Engineer: The target is a bacterial MOSC domain-containing protein, or possibly one domain of it. Its site is mostly loops, rich in arginine and lysine.

The target sequence is: MSTAILNKIYIYPEKDAPCKELEVCEALAESGLTGDRRRSRRRSVTLLSSEVWADTIAGLGIDLSPVTRRANLLVSGVDLQAAVGRRLQVGEVVLKVWGETEPCQKMDDKFQGLQQALAPEMRGGVCAEVEQQGRFRVGDEILLVEPA

The starting minibinder, of 93 residues, is: MKINFTVDNEEDFSKEDYEKIVKASEKIAREKSFEAKYFEEEGLEVLSEIKGEDSLSAIVKSPSGKIYRVDVSTNPNGDDPNHVYVDIFEVKQ

Modelled complex:
Amino acid sequence: MSTAILNKIYIYPEKDAPCKELEVCEALAESGLTGDRRRSRRRSVTLLSSEVWADTIAGLGIDLSPVTRRANLLVSGVDLQAAVGRRLQVGEVVLKVWGETEPCQKMDDKFQGLQQALAPEMRGGVCAEVEQQGRFRVGDEILLVEPA
Amino acid sequence: MKINFTVDNEEDFSKEDYEKIVKASEKIAREKSFEAKYFEEEGLEVLSEIKGEDSLSAIVKSPSGKIYRVDVSTNPNGDDPNHVYVDIFEVKQ
Repeated sequence: MSTAILNKIYIYPEKDAPCKELEVCEALAESGLTGDRRRSRRRSVTLLSSEVWADTIAGLGIDLSPVTRRANLLVSGVDLQAAVGRRLQVGEVVLKVWGETEPCQKMDDKFQGLQQALAPEMRGGVCAEVEQQGRFRVGDEILLVEPA
Repeated sequence: MKINFTVDNEEDFSKEDYEKIVKASEKIAREKSFEAKYFEEEGLEVLSEIKGEDSLSAIVKSPSGKIYRVDVSTNPNGDDPNHVYVDIFEVKQ
């Protein structure tokens, strides 16, 4: 059984635009995901755990799509908090994980209490830099890798 | 207002260049105006500018001839205007 998989790829061409779901994506080093809105280099790709999101939402007694979080990559089978400071390979791409994507007040605009529910254990996800560019796709295995 | 500064290879930076970049970046954050003109006000030459709605990536050249990339942005998913990140990279190897 594969332990870590990329489930979904989302890009957001503009800050408040609806997401675009992709099957295949290209990541550019020192930049981010092709078609995604402009972001900083170190925080150009955000990742969210599908299991952690589902657990969080179940604890609130609601049903809310992970798209609400507006992350780029929905993943399963990987401990994102443990990945901080480490590198994740997805297809041809290597991502350096820099830290938590901190939930802000806008989460409570979606559901009161969501910001606090996402705060512990980096449940709101992590942000990363594209360290090695290339292509990747839904269904790719996610591997923890060491720097070359 | 919270501003996080991160600098690549700090030992390679001119203290004078760093102070100019910080001053311009602080003004960008306070005014919530993501424009590279603030670097020019500090005496840095803007070589390129990529603006987003709540982010800026600029390539600037100091009077010393050193070139830097400066990324100024808000929280990527939440767009918290009161928390700004400034990432500074020296360009060229």

Analyst: All the structures and changes in binding here are computed, not measured. Each mutant is made from and compared with the working design, the best one so far.

Engineer: Do G52K, R69E and D87W reduce the binder's predicted affinity?

Analyst: Yes, sharply, and no reliable pose emerges. Beforehand, binder Asp87 forms salt bridges with target Arg42 and Arg43, binder Arg69 hydrogen-bonds to target Glu30's backbone, and binder Gly52 grazes target Arg38. Putting lysine and a bulky tryptophan near those arginines may hurt, but no edit is isolated.

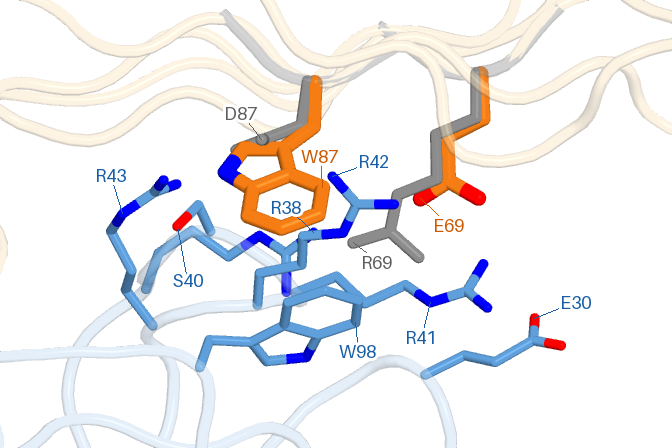
D87W and R69E laid onto the earlier pose, with old side chains gray, new ones orange, and target residues including Glu30, Arg42 and Arg43 blue. These views use one predicted model apiece and draw its polar contacts as dashes; a bond that most other predictions lack is treated as absent in the text.

Engineer: Would the S73D, N75G, P76T mutant be preferred for engaging the target?

Analyst: No, neither it nor the working design is predicted to bind better. Binder position 73 goes from brushing target Ser40 to hydrogen-bonding with it and pairing with target Arg39 and Arg43. However, binder position 75 loses its bond to target Glu102, and 76 its packing against target Arg43 and Thr46. These changes may cancel.

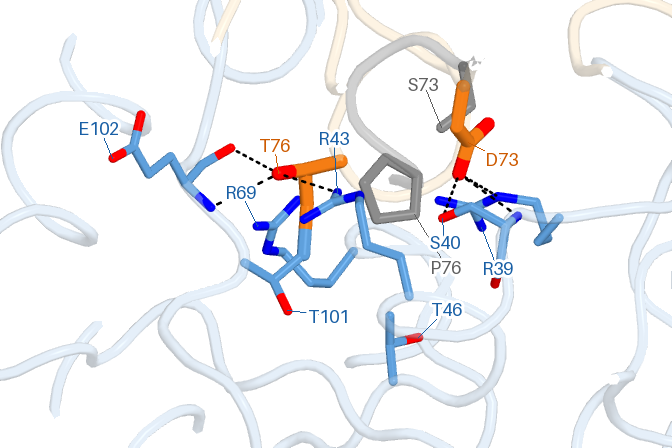
P76T and S73D with target Arg39, Ser40, Arg43 and Thr101.

Engineer: Should T6S, N77R, Y85F be considered a gain-of-binding mutant?

Analyst: No, it is predicted to lose binding, and its placement is uncertain. Binder Asn77 originally hydrogen-bonds to target Thr46 and the backbone of target Arg69, where a long cation plausibly fits badly. Binder Thr6 and Tyr85 rest against target Arg42 and Arg43, so their edits could also contribute.

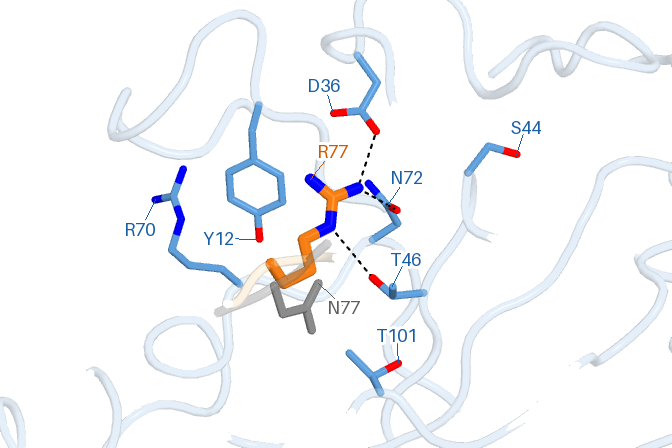
N77R with target Thr46, Arg70 and Thr101.

Engineer: Does the P81D mutant hold onto the target as well as before?

Analyst: Yes, and even better in the prediction. The binder's loop proline has no lasting contact, whereas aspartate forms a salt bridge with target Lys15, apparently putting an idle position to use. P81D enters the working design.

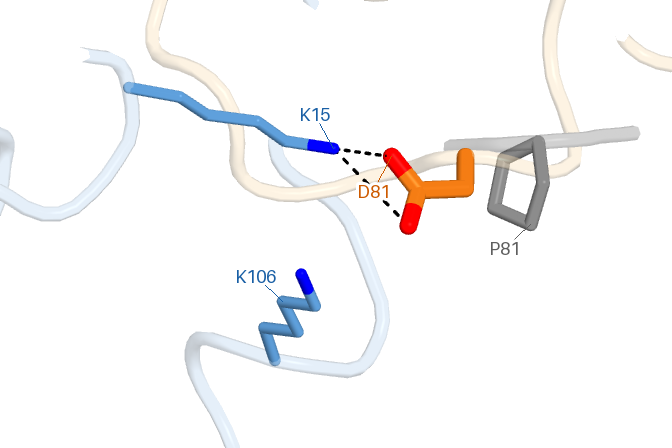
P81D with target Lys15 and Lys106.

Engineer: Does Y85K reduce the binder's affinity?

Analyst: Yes, predicted affinity falls. Tyr85, on the binder's fifth strand, lies against target Arg43. The mutant has no trustworthy pose, but lysine probably brings repulsion where an aromatic ring offers arginine a flat surface.

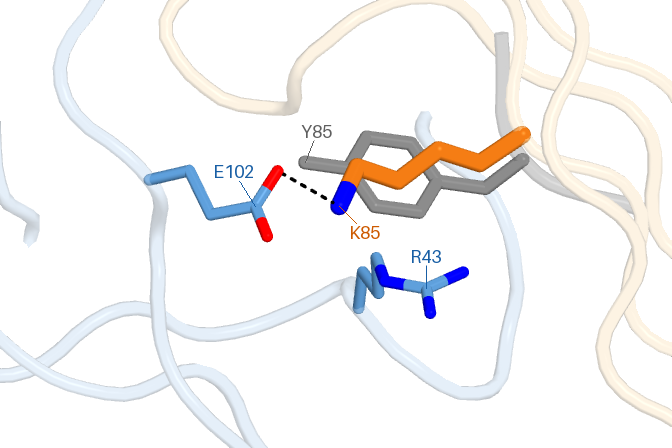
Y85K with target Arg43 and Glu102.

Engineer: Would D8N, P76S and Y85F be preferred over the working design?

Analyst: No, the working design is expected to bind better. Binder Asn8 gains a hydrogen bond to target Arg42, and binder Phe85 still meets target Arg43. Binder Ser76 keeps the backbone bonds and adds another bond, but loses proline's packing against target Arg43, Thr46 and Thr101. That could matter, as could the lost salt bridge between binder Lys2 and target Glu102.

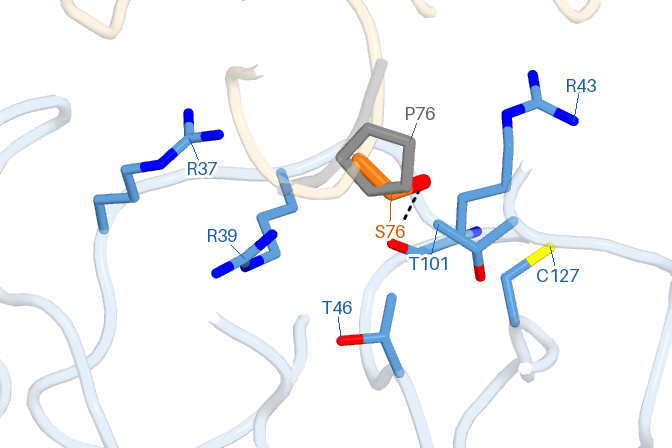
P76S with target Arg37, Arg39, Arg43 and Thr46.

Engineer: Do D71T, S73Y and P76N make a gain-of-binding mutant?

Analyst: No, the predicted loss is large, with no dependable pose. In the working design, binder Asp71, Ser73 and Pro76 all hydrogen-bond to the target loop running from Arg37 to Arg41. Tyrosine may be too bulky for serine's place, though all three edits could disturb that fit.

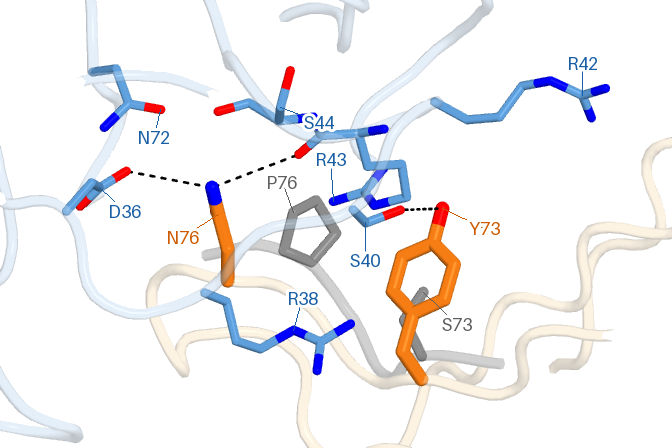
P76N and S73Y with target Arg38, Ser40 and Arg43.

Engineer: With K51D and D80V, does the binder still hold on as well?

Analyst: Yes, about as well by prediction, and the working design stays. Binder position 51 only skims target Arg38 with either charge, while 80 goes from resting on target Cys104 to brushing it and Lys15. Both seem peripheral.

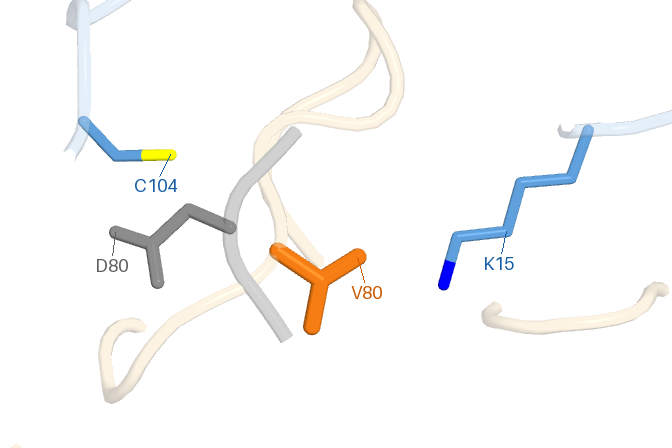
D80V with target Lys15 and Cys104.

Engineer: Do S55V and D87E reduce affinity for the target?

Analyst: No, they raise the computed affinity, and both are kept. Binder Val55 trades serine's bond to the backbone of target Arg38 for packing against target Arg38 and Ser40. Binder Glu87 trades salt bridges with target Arg42 and Arg43 for hydrogen bonds to the target's Ser40 and the backbone of its Arg41 and Arg42. Either nonpolar contact or longer reach could explain the gain.

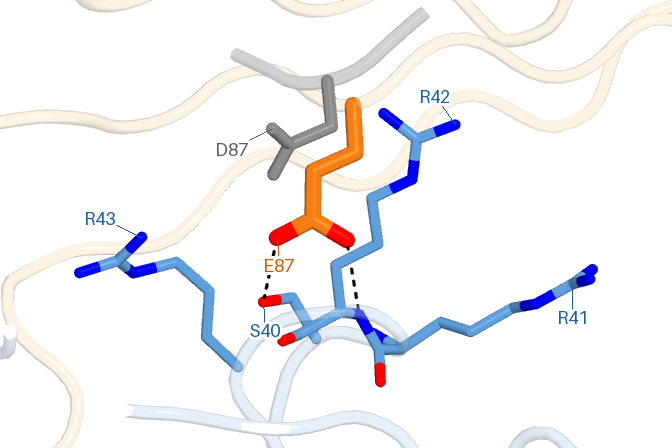
D87E with target Ser40, Arg41, Arg42 and Arg43.

Engineer: Would the N75H, G78D, F89Y mutant be preferred for engaging the target?

Analyst: Yes, it is predicted to bind better, and becomes the working design. Binder Gly78 hardly reaches the target, but Asp78 forms salt bridges with target Lys15, Arg37 and Arg70. Binder His75 keeps the bond to target Glu102's backbone and adds contacts with target Arg37 and Cys104, while binder Tyr89 adds a hydrogen bond to target Arg42. An acid amid positive charges looks well suited, though the edits share the credit.

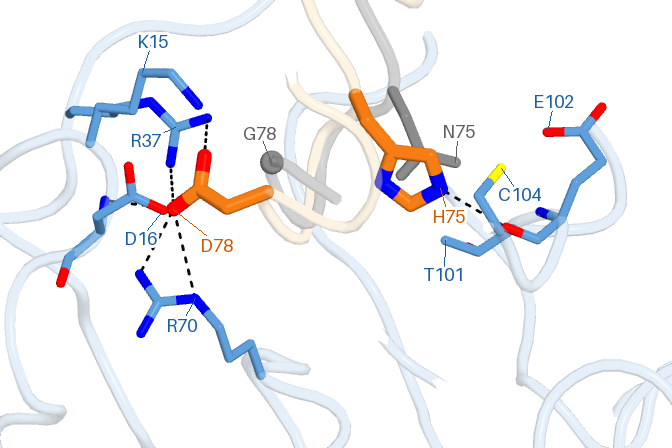
G78D and N75H with target Lys15, Arg37, Arg70 and Glu102.

Engineer: Should E87S count as a gain-of-binding edit?

Analyst: No, it is predicted to be neutral, so glutamate stays. Binder Glu87 now bonds to target Ser40 and lies against target Arg43, while serine only grazes that arginine. Binder Ser73 picks up a bond to target Ser40, perhaps compensating. The charge at 87 appears dispensable here.

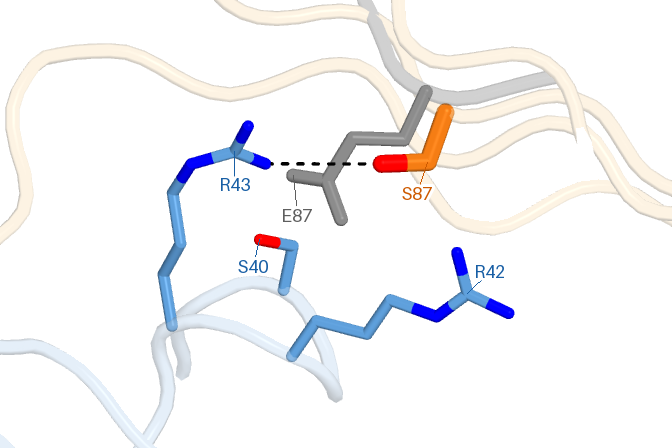
E87S with target Ser40, Arg42 and Arg43.

Engineer: Does the R69K, N77L, D79E mutant hold on as well as before?

Analyst: No, its modelled hold is far weaker. Binder Lys69 retains the salt bridge to target Glu30. Binder Leu77 still packs, but loses asparagine's hydrogen bonds to target Thr46, Arg69 and Arg70. Binder Glu79 keeps its salt bridge to target Arg69, yet loses bonds to the target backbone from Gln105 to Met107. Similar size or charge seemingly cannot replace hydrogen-bond geometry.

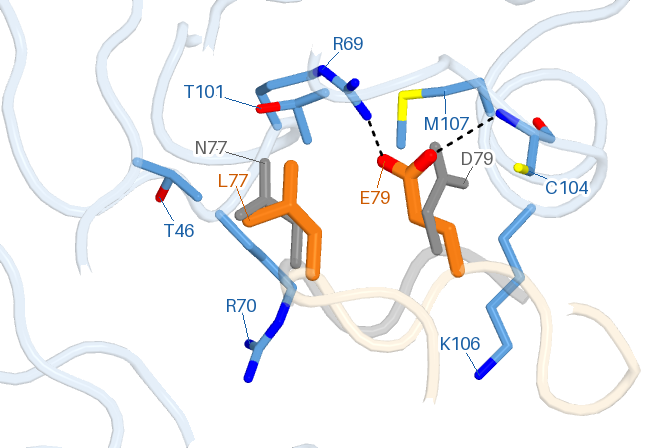
D79E and N77L with target Thr46, Arg69, Cys104 and Met107.

Engineer: Do R69K and D78T reduce the binder's affinity?

Analyst: Yes, the prediction is lower affinity. Binder Thr78 lies against target Cys104 and Lys106, without aspartate's salt bridges to target Lys15, Arg37 and Arg70. That supports a need for negative charge, although binder position 69 also loses its pairing with target Glu30.

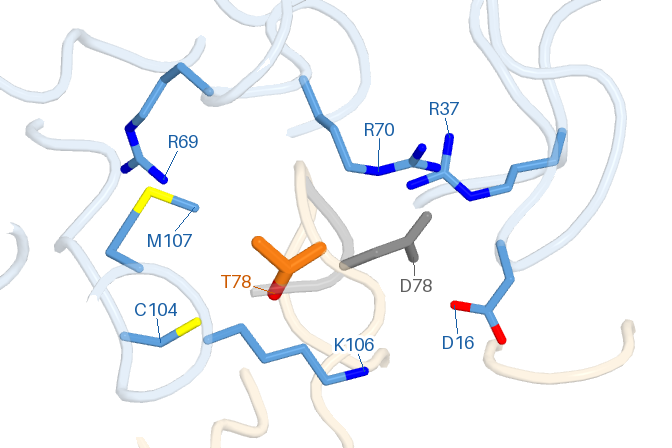
D78T with target Arg37, Arg70, Cys104 and Lys106.

Engineer: Would S57I be preferred over the working design?

Analyst: Yes, it binds better in the prediction and is carried forward. Ser57, on the binder's third strand, makes no consistent contact, whereas isoleucine settles against target Arg38. It probably exploits the nonpolar stretch of the arginine side chain, although binder Ile50 gives up its own contact there.

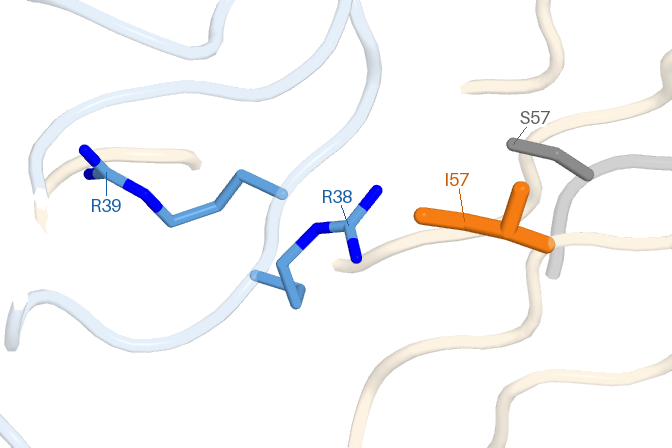
S57I with target Arg38 and Arg39.

Engineer: Should D54N with D79V be considered a gain-of-binding mutant?

Analyst: No, it is expected to lose binding. Binder position 54 exchanges a salt bridge with target Arg37 for a hydrogen bond. Binder Val79 touches target Lys15, losing aspartate's salt bridge to target Arg69 and its bonds to the target backbone at Cys104, Lys106 and Met107. Removing either acid could be responsible.

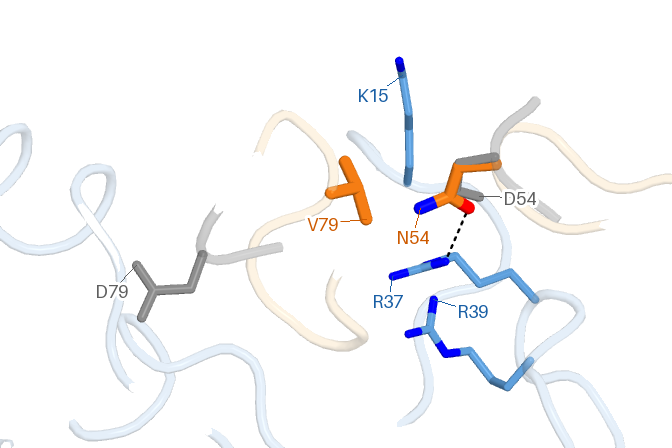
D79V and D54N with target Lys15, Arg37 and Arg39, the old binder laid onto the new pose.

Engineer: Does the D71T mutant still hold onto the target as well?

Analyst: No, it is predicted to hold less well. Both side chains, on the binder's fourth strand, contact target Ser40, but only aspartate hydrogen-bonds to target Arg41's backbone. As a lone edit, this shows aspartate is favored over threonine, probably for that bond and its charge.

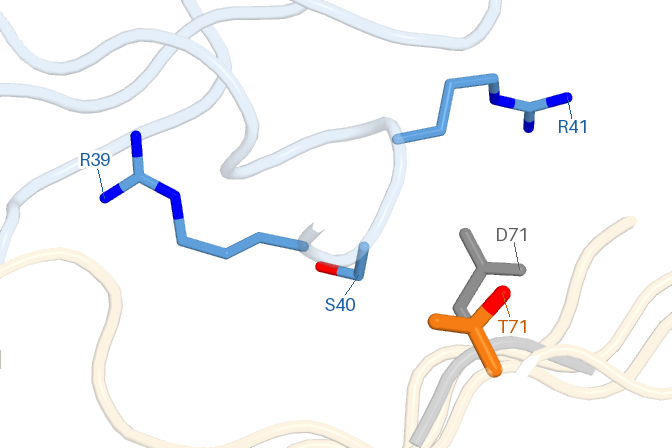
D71T with target Arg39, Ser40 and Arg41.

Engineer: Do P76E and D79S reduce affinity?

Analyst: Yes, computed affinity drops. Binder Glu76 makes only glancing contacts, where proline fits against target Arg43 and Thr46. Binder Ser79 merely brushes target Cys104, without aspartate's network of bonds. Net charge is unchanged, which suggests that an acid's placement matters.

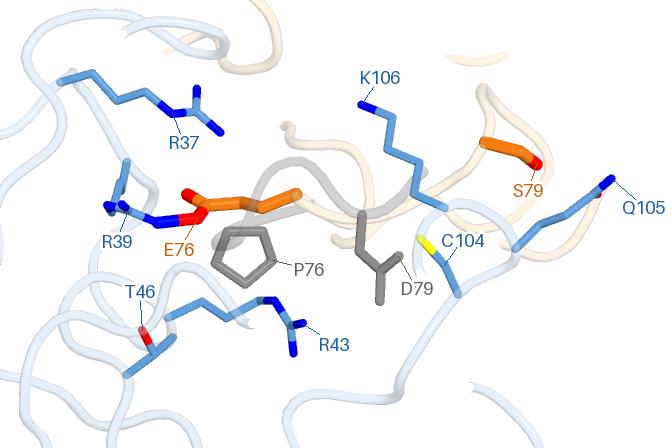
P76E and D79S with target Arg43, Thr46, Cys104 and Lys106.

Engineer: Which design comes out best overall?

Analyst: The one carrying S55V, S57I, N75H, G78D, P81D, D87E and F89Y. It is predicted to bind far better than the start, with a confidently modelled interface.

Its sequence is: MKINFTVDNEEDFSKEDYEKIVKASEKIAREKSFEAKYFEEEGLEVLSEIKGEDVLIAIVKSPSGKIYRVDVSTHPNDDDDNHVYVEIYEVKQ

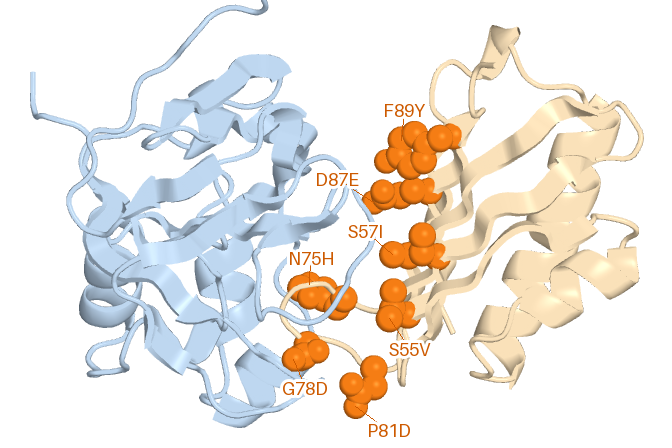
The whole final complex, with the target pale blue, the binder pale orange and side chains that differ from the start as orange spheres.

Engineer: What does this target want from a binder?

Analyst: The predictions favor a binder loop with precisely placed acids: Asp78 between target Arg37 and Arg70, Asp79 against target Arg69 and the backbone around target Lys106, and Asp81 beside target Lys15. Binder Pro76 supplies packing and Asn77 hydrogen bonds. Within this loop, only position 81 is tested alone.

On the binder's strands, they favor branched nonpolar side chains against target Arg38, at 57 and possibly 55, along with aspartate at 71 for target Arg41's backbone and tyrosine at 85 for target Arg43. Binder positions 51, 80 and 87 tolerate some change.

They disfavor lysine at binder position 85 and threonine at 71. Judging from combined edits, it also seems best to avoid large aromatics at 73 or 87, replacing Asn77, removing the acid at 78 or 79, or even lengthening Asp79 to glutamate.